The surface that the nanobody covered on its target, a DUF7674 domain-containing protein from Curtobacterium, was mostly helical, with exposed aliphatic side chains lying among histidines and charged residues. All structures and binding changes described here came from a computational model that assessed predicted interfaces, and none was measured.

Target sequence: MTPNKWGEQFVAKHPEYKHLLDDPVNWDDNQDLMEHLFLGDIVIQISAAYRLDPTDARIQKTLDDLEIDYASGEEWLQNAIAVSFVESLGRRSPIVGLLGPELRQVAREMLHVK

Starting nanobody (VHH) sequence: QLQLVESGGGLVQAGGSLRLSCTASGSVAQWGWFRQGPGKEREFVAYIFVVSGSTYYADSVKGRFTISRDNAKNTLYLQMNSLKSEDTAVYYCAAKSEENVYGYVWGKGTRVTVSS

Predicted complex (target, then binder):
């Protein structure tokens, strides 16, 4: 699966991120999605959503699908989710406590959380 | 409202170096450099994630350009070495903060001209 295909499928399931695909910042000169920047933007948006309403169902839906995509994804996708999503949350983010089993393990290794 | 001010652009001979600066008026979560050459679309140059410290570069600048930041001065830098004529562009700083989650804030740009 390519980053372009993955990003389009992810936004189809999570329309709150559609505007990220419309932003030229997230695309390189070859019209390829820059998955690290895209995932970094998701961190910012989900963190802001959490501050407004920790019970927003879209937060958990985002995390559940990132968990699935990490568990079944190719190496490039696993690396992007680990480095640009999980590590970018930071060790003090309350969202770390909402991660599923695979991403919680990544957080233990990369952020030194318990 | 977050504001970004770029500086450091100028005229430089091919093979030379320049250092660009971008000072932010407030908190930044992620930021980077983009450029727009004559008759071209704006393109990604380099990016840094503030929390992780991870950096990313366009292939055309890897090994020649270095992005860095000074947290005490709230300033982003781009060290440009081994400059080529194709690096001629207006260079823009762009940033995202937790207060502005939809879209990027852009500076007004600083012009870099590389002469042969």

Numbering ran sequentially along each chain, not by an antibody scheme. At the outset, the binder's Gln30, Lys96 and Tyr104 converged on the target's Asp41, beside a hydrophobic patch at Ile44. Nearby, the binder's Tyr47 and Tyr56 covered the target's Leu37 and His36.

In the first round, Tyr102 was mutated to Lys, and the design ranked worse. The tyrosine had rested against the target's His19, whereas the lysine variant could not be placed reliably on the target. The starting design remained the baseline.

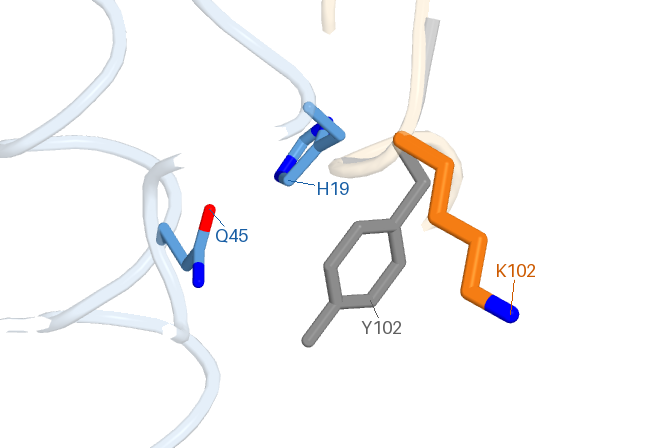
Tyr102 (gray) to Lys (orange), with the target's His19 and Gln45 in blue. Only one of the repeated predictions is pictured each time, with dashes for its possible hydrogen bonds; the text goes by what most predictions agree on, which may be fewer bonds.

Mutating Gln30 to Leu improved the modelled interface. Glutamine had touched the target's Gly40 and Ile44 and hydrogen-bonded to Asp41. Leucine lay against Ile44 and Leu37, while the binder's Phe44 lost its contact with the latter. Joining two hydrophobic side chains apparently outweighed the lost hydrogen bond, and Leu30 was carried forward.

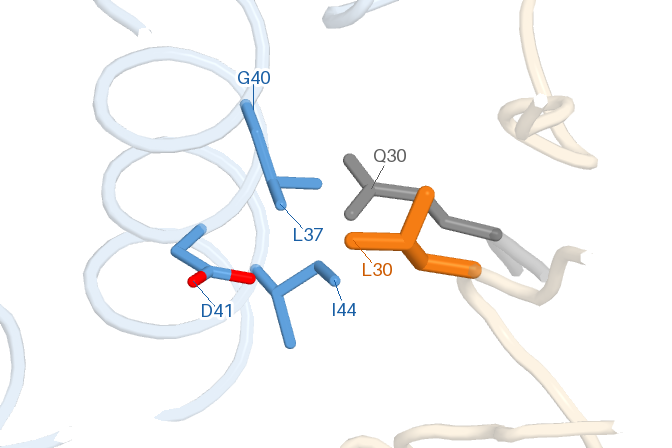
Gln30 to Leu, with the target's Leu37, Gly40, Asp41 and Ile44.

Tyr102 to Gln gave a far poorer predicted binder. With the ring that had met the target's His19 gone, no dependable binding mode emerged, suggesting that a flexible amide could not replace an aromatic face.

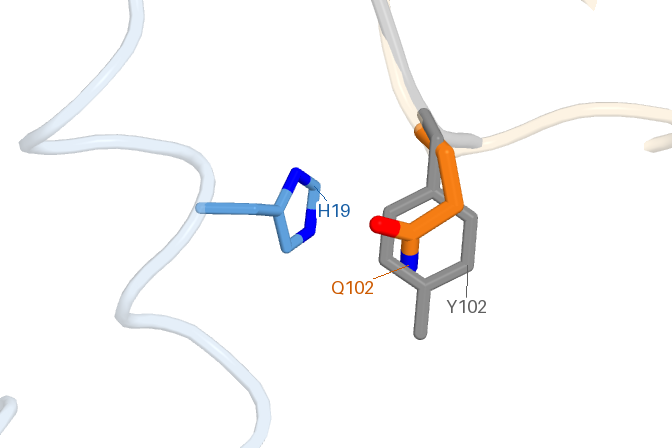
Tyr102 to Gln, beside the target's His19.

Leu30 to Glu was predicted to impair binding severely. The variant had no well-defined position on the target, plausibly because the mutation removed nonpolar contact with the target's Leu37 and Ile44 and brought a negative charge near Asp41.

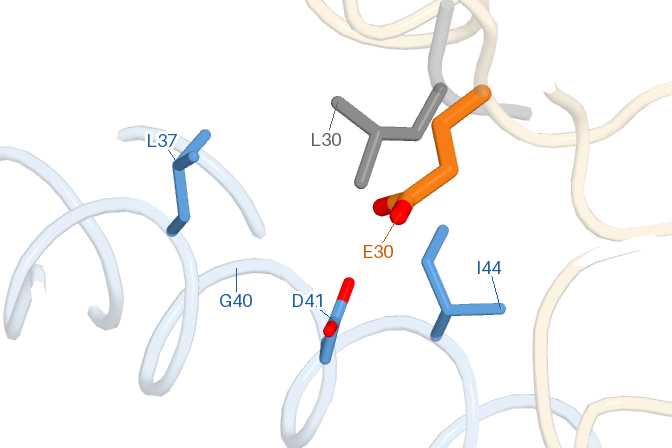
Leu30 to Glu, with the target's Leu37, Asp41 and Ile44.

Tyr102 to Lys was tried again, now with Leu30 present, and ranked worse. This time the lysine was placed against the target's His19, as tyrosine had been. Simply reaching the histidine therefore seemed insufficient, perhaps because a slender chain offers less surface than a ring.

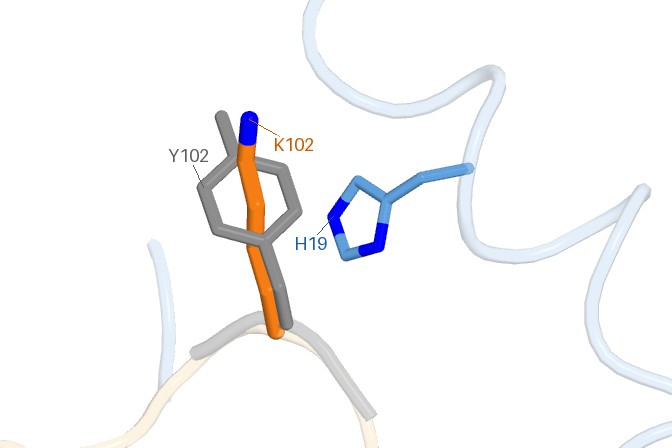
Tyr102 to Lys, next to the target's His19.

With Tyr47 to Phe, the modelled interface improved greatly. In the baseline, the tyrosine had contacted the target's His36 and Leu37 and hydrogen-bonded to the His36 backbone. Phenylalanine kept both contacts without that bond, so the hydroxyl may have cost more to remove from water than its bond repaid. Phe47 joined Leu30 in the baseline.

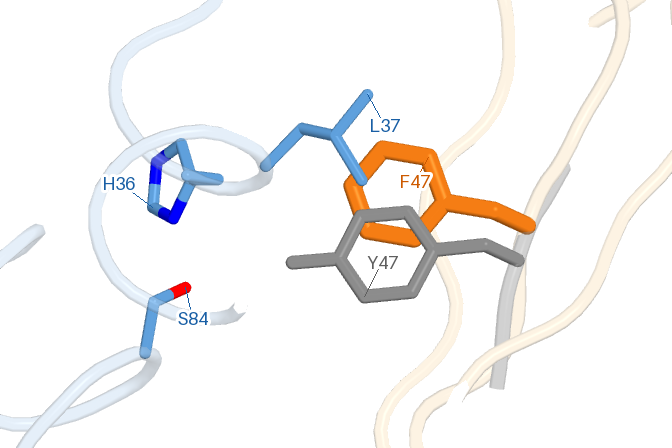
Tyr47 to Phe, with the target's His36, Leu37 and Ser84.

The next round changed Tyr56 to Met, which was expected to hurt binding. Methionine still touched the target's His36, but the tyrosine's hydrogen bonds to His36 and Ser84 disappeared along with its ring. This round alone could not distinguish those losses.

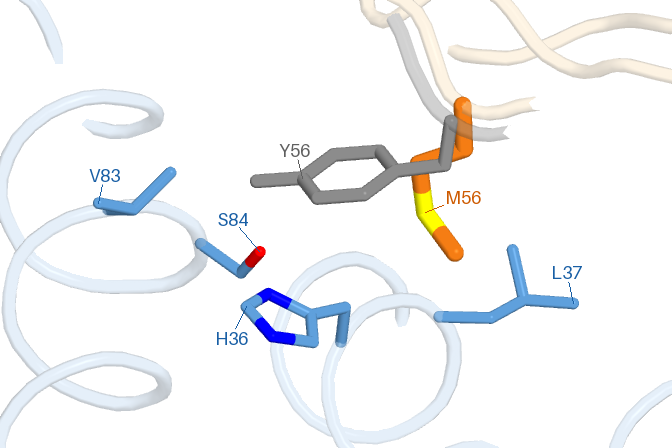
Tyr56 to Met, near the target's His36 and Ser84.

When Glu98 was mutated to Leu, the modelled interface deteriorated. A salt bridge with the target's Arg51 gave way to nonpolar contacts with Ile44, Ala48 and Arg51. The binder's Phe49 and Lys96 also lost their packing against the target's Ser84 and Asp41, respectively. The new contacts apparently could not compensate.

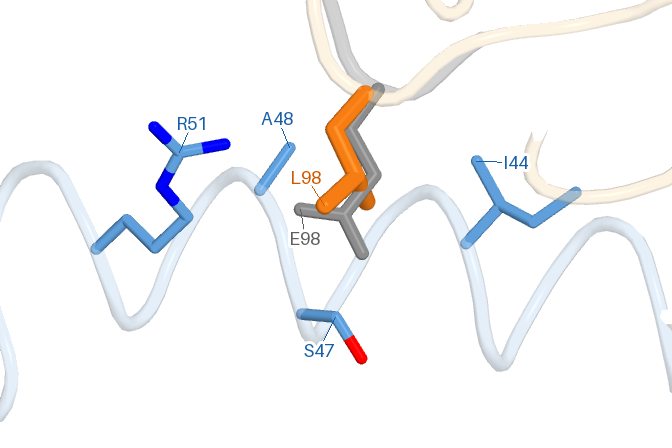
Glu98 to Leu, with the target's Ile44, Ala48 and Arg51.

Lys96 to Tyr ranked far worse. Lysine had lain along the target's Ile44 and Asp41, forming a salt bridge with the latter. The variant could not be positioned with confidence, possibly because a bulky, neutral ring left that carboxylate without a countercharge.

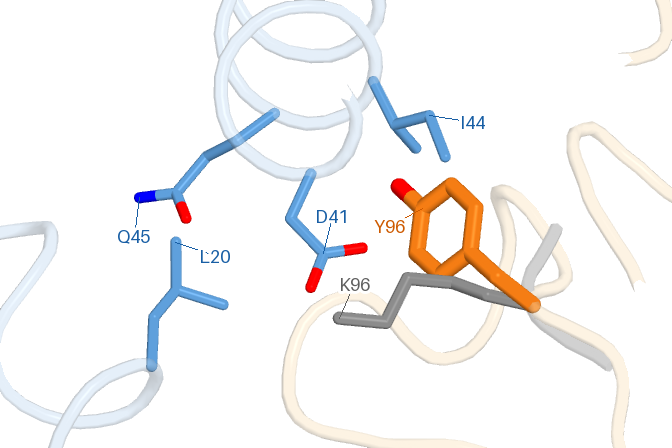
Lys96 to Tyr, overlaid on the earlier design's pose, with the target's Asp41 and Ile44.

Tyr56 to Phe was predicted to improve binding. The ring stayed against the target's His36, while the hydrogen bonds to His36 and Ser84 were lost. Methionine had forfeited the same bonds, so its shortcoming was probably the missing ring. The baseline now carried Leu30, Phe47 and Phe56.

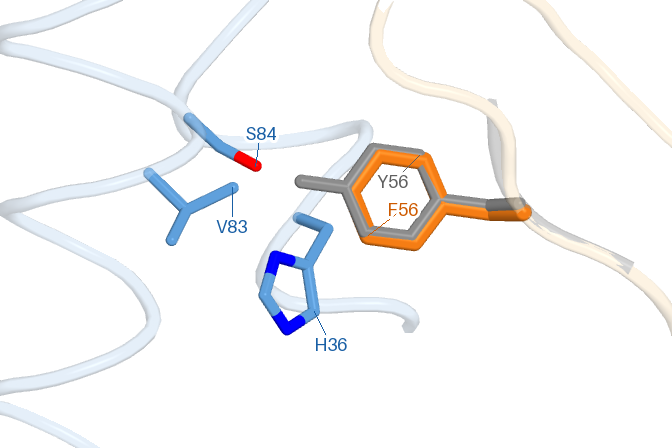
Tyr56 to Phe, with the target's His36, Val83 and Ser84.

After Ser52 was changed to Glu, the modelled interface deteriorated sharply. Serine had touched the target's Glu87, and glutamate reached Gly90 and Leu111 as well. The binder's Phe49 gained contact with the target's Ser88, and its Ser54 hydrogen-bonded to Glu87. Repulsion between the two glutamates may have overwhelmed these gains.

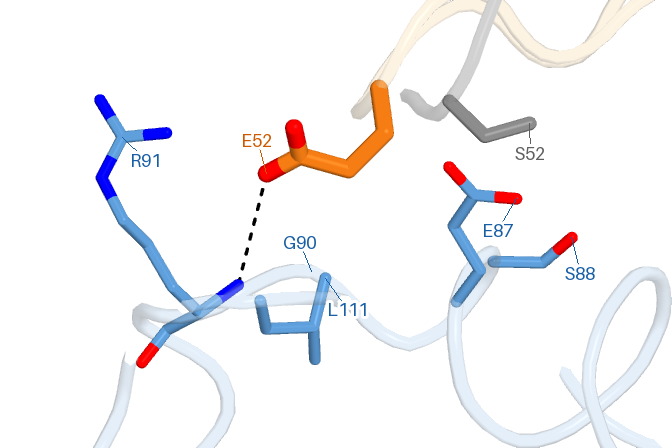
Ser52 to Glu, with the target's Glu87, Gly90 and Leu111.

Phe56 to Ile produced a much poorer predicted binder. Isoleucine still met the target's His36, but the binder's Phe47 no longer did. A branched aliphatic side chain seemed unable to sustain the arrangement of rings around that histidine.

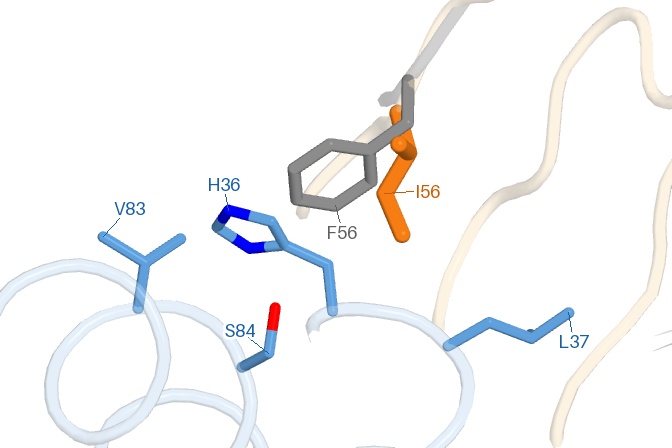
Phe56 to Ile, near the target's His36, Leu37, Val83 and Ser84.

Val51 to Leu ranked worse. Valine had only grazed the target from Glu87 to Gly90, and leucine brushed just Ser88 and Leu89. Such marginal contacts did not explain the result.

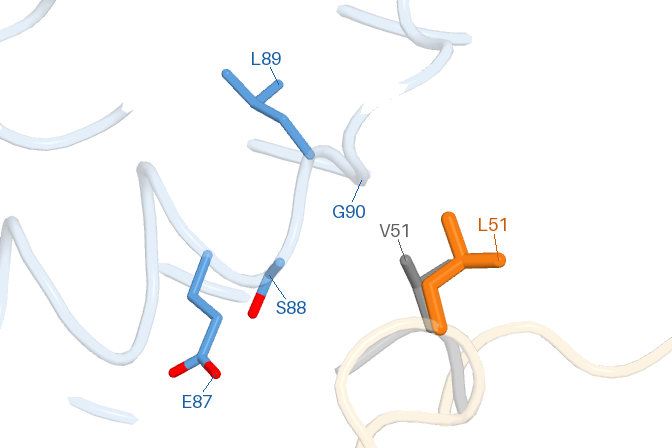
Val51 to Leu, alongside the target's Glu87 to Gly90.

Leu30 to Met left predicted binding essentially unchanged. Methionine kept the target's Ile44 but exchanged Leu37 for Gly40 and Asp41. Elsewhere, the binder's Phe44 regained the target's Leu37, its Glu98 reached Ser47 and Ala48, and its Phe47 lost His36. These shifts may have cancelled out, and Leu30 was retained.

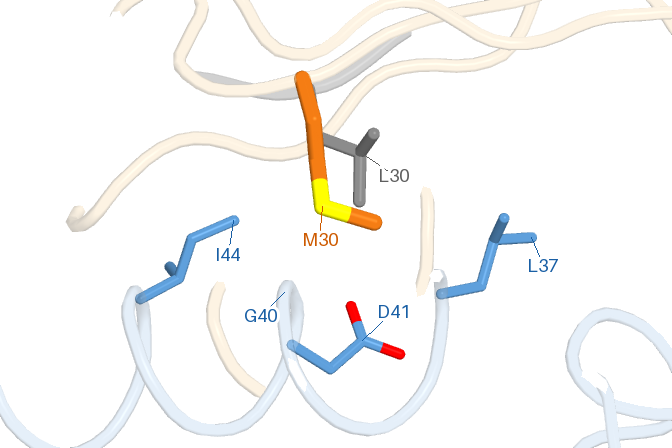
Leu30 to Met, with the target's Leu37, Gly40, Asp41 and Ile44.

Val101 to Arg was expected to hurt binding considerably. Valine had sat against the target's Ile44 and Gln45, whereas arginine yielded no credible complex. A long, charged side chain probably fitted this partly nonpolar site badly.

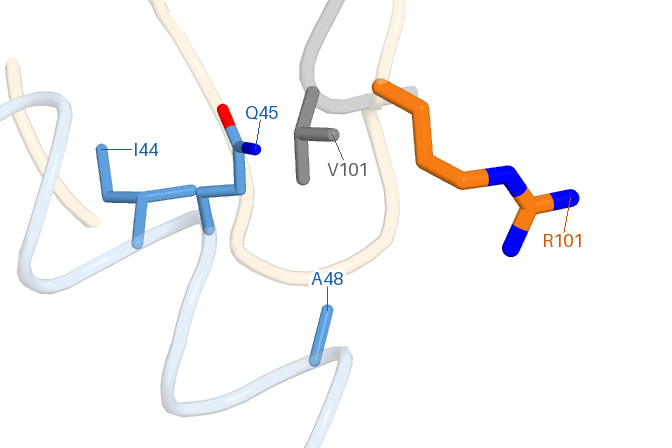
Val101 to Arg, with the target's Ile44, Gln45 and Ala48.

Mutating Phe47 to Leu made the modelled interface deteriorate markedly. Leucine preserved contact with the target's Leu37 but not His36, which suggested that spanning both required the larger, flat ring.

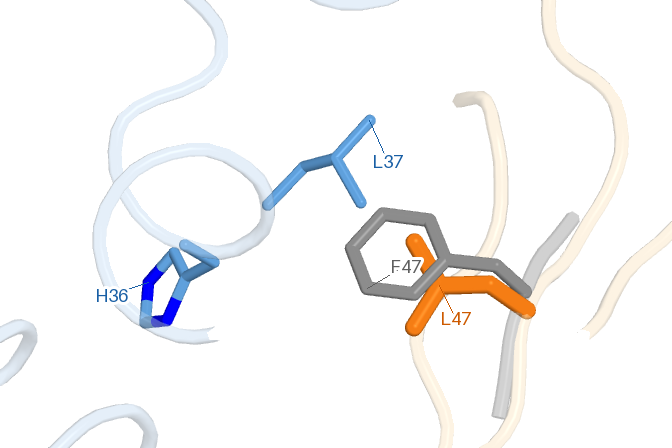
Phe47 to Leu, beside the target's His36 and Leu37.

Lys96 to Ile was predicted to impair binding greatly, and the variant's placement was uncertain. Although isoleucine might have suited the target's Ile44, it could not replace the salt bridge to Asp41. As with tyrosine, the lost charge was a likely cause.

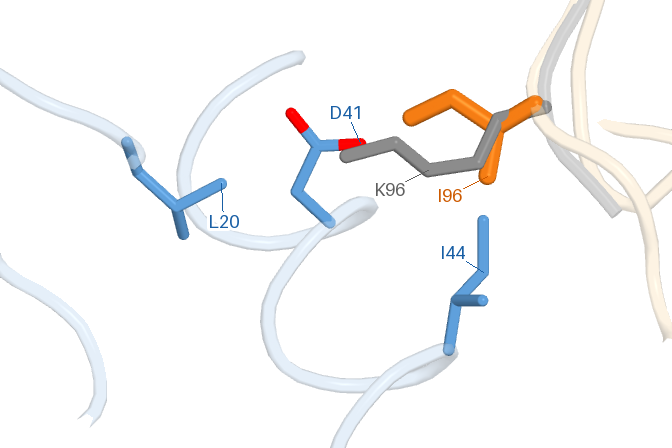
Lys96 to Ile, overlaid on the earlier design's pose, with the target's Leu20, Asp41 and Ile44.

Phe47 to Pro ranked far worse. The ring covering the target's His36 and Leu37 was removed, and no reliable complex was predicted. Proline may also have distorted the nanobody's framework strand.

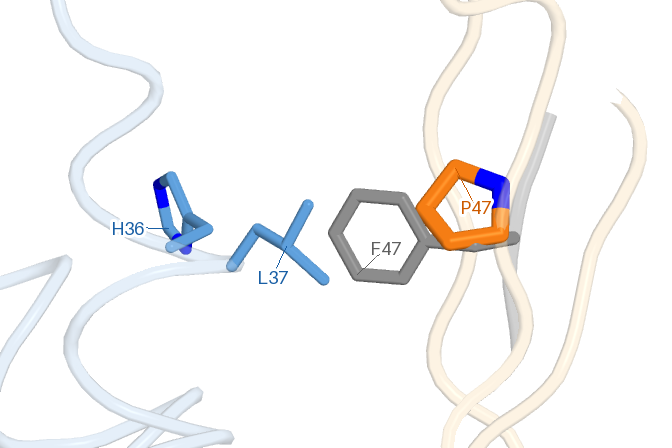
Phe47 to Pro, with the target's His36 and Leu37.

The best design overall combined Gln30 to Leu, Tyr47 to Phe and Tyr56 to Phe. It ranked far better than the starting nanobody, and its interface was predicted with confidence.

Final sequence: QLQLVESGGGLVQAGGSLRLSCTASGSVALWGWFRQGPGKEREFVAFIFVVSGSTFYADSVKGRFTISRDNAKNTLYLQMNSLKSEDTAVYYCAAKSEENVYGYVWGKGTRVTVSS

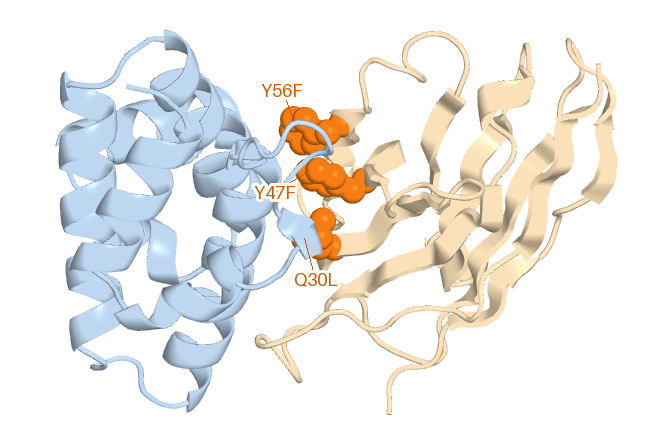
The final complex, with the target pale blue, the binder pale orange and the mutated side chains as orange spheres.

Taken together, the predictions favored nonpolar binder side chains over the target's His36, Leu37 and Ile44. Phenylalanine did best at binder positions 47 and 56, even at the expense of hydrogen bonds, and leucine or methionine suited position 30. They also favored keeping the binder's Lys96 and Glu98 paired with the target's Asp41 and Arg51, its compact Val101 against Ile44, and its aromatic Tyr102 against His19. The binder's Phe34, Tyr104 and Trp106 covered the target's Val25, but were never varied.

The changes to avoid, according to the predictions, were loss of the rings at binder positions 47, 56 and 102, neutral replacements at 96 and 98, a larger leucine at 51, arginine at 101, and glutamate at 30 or 52, close to the target's own acidic residues.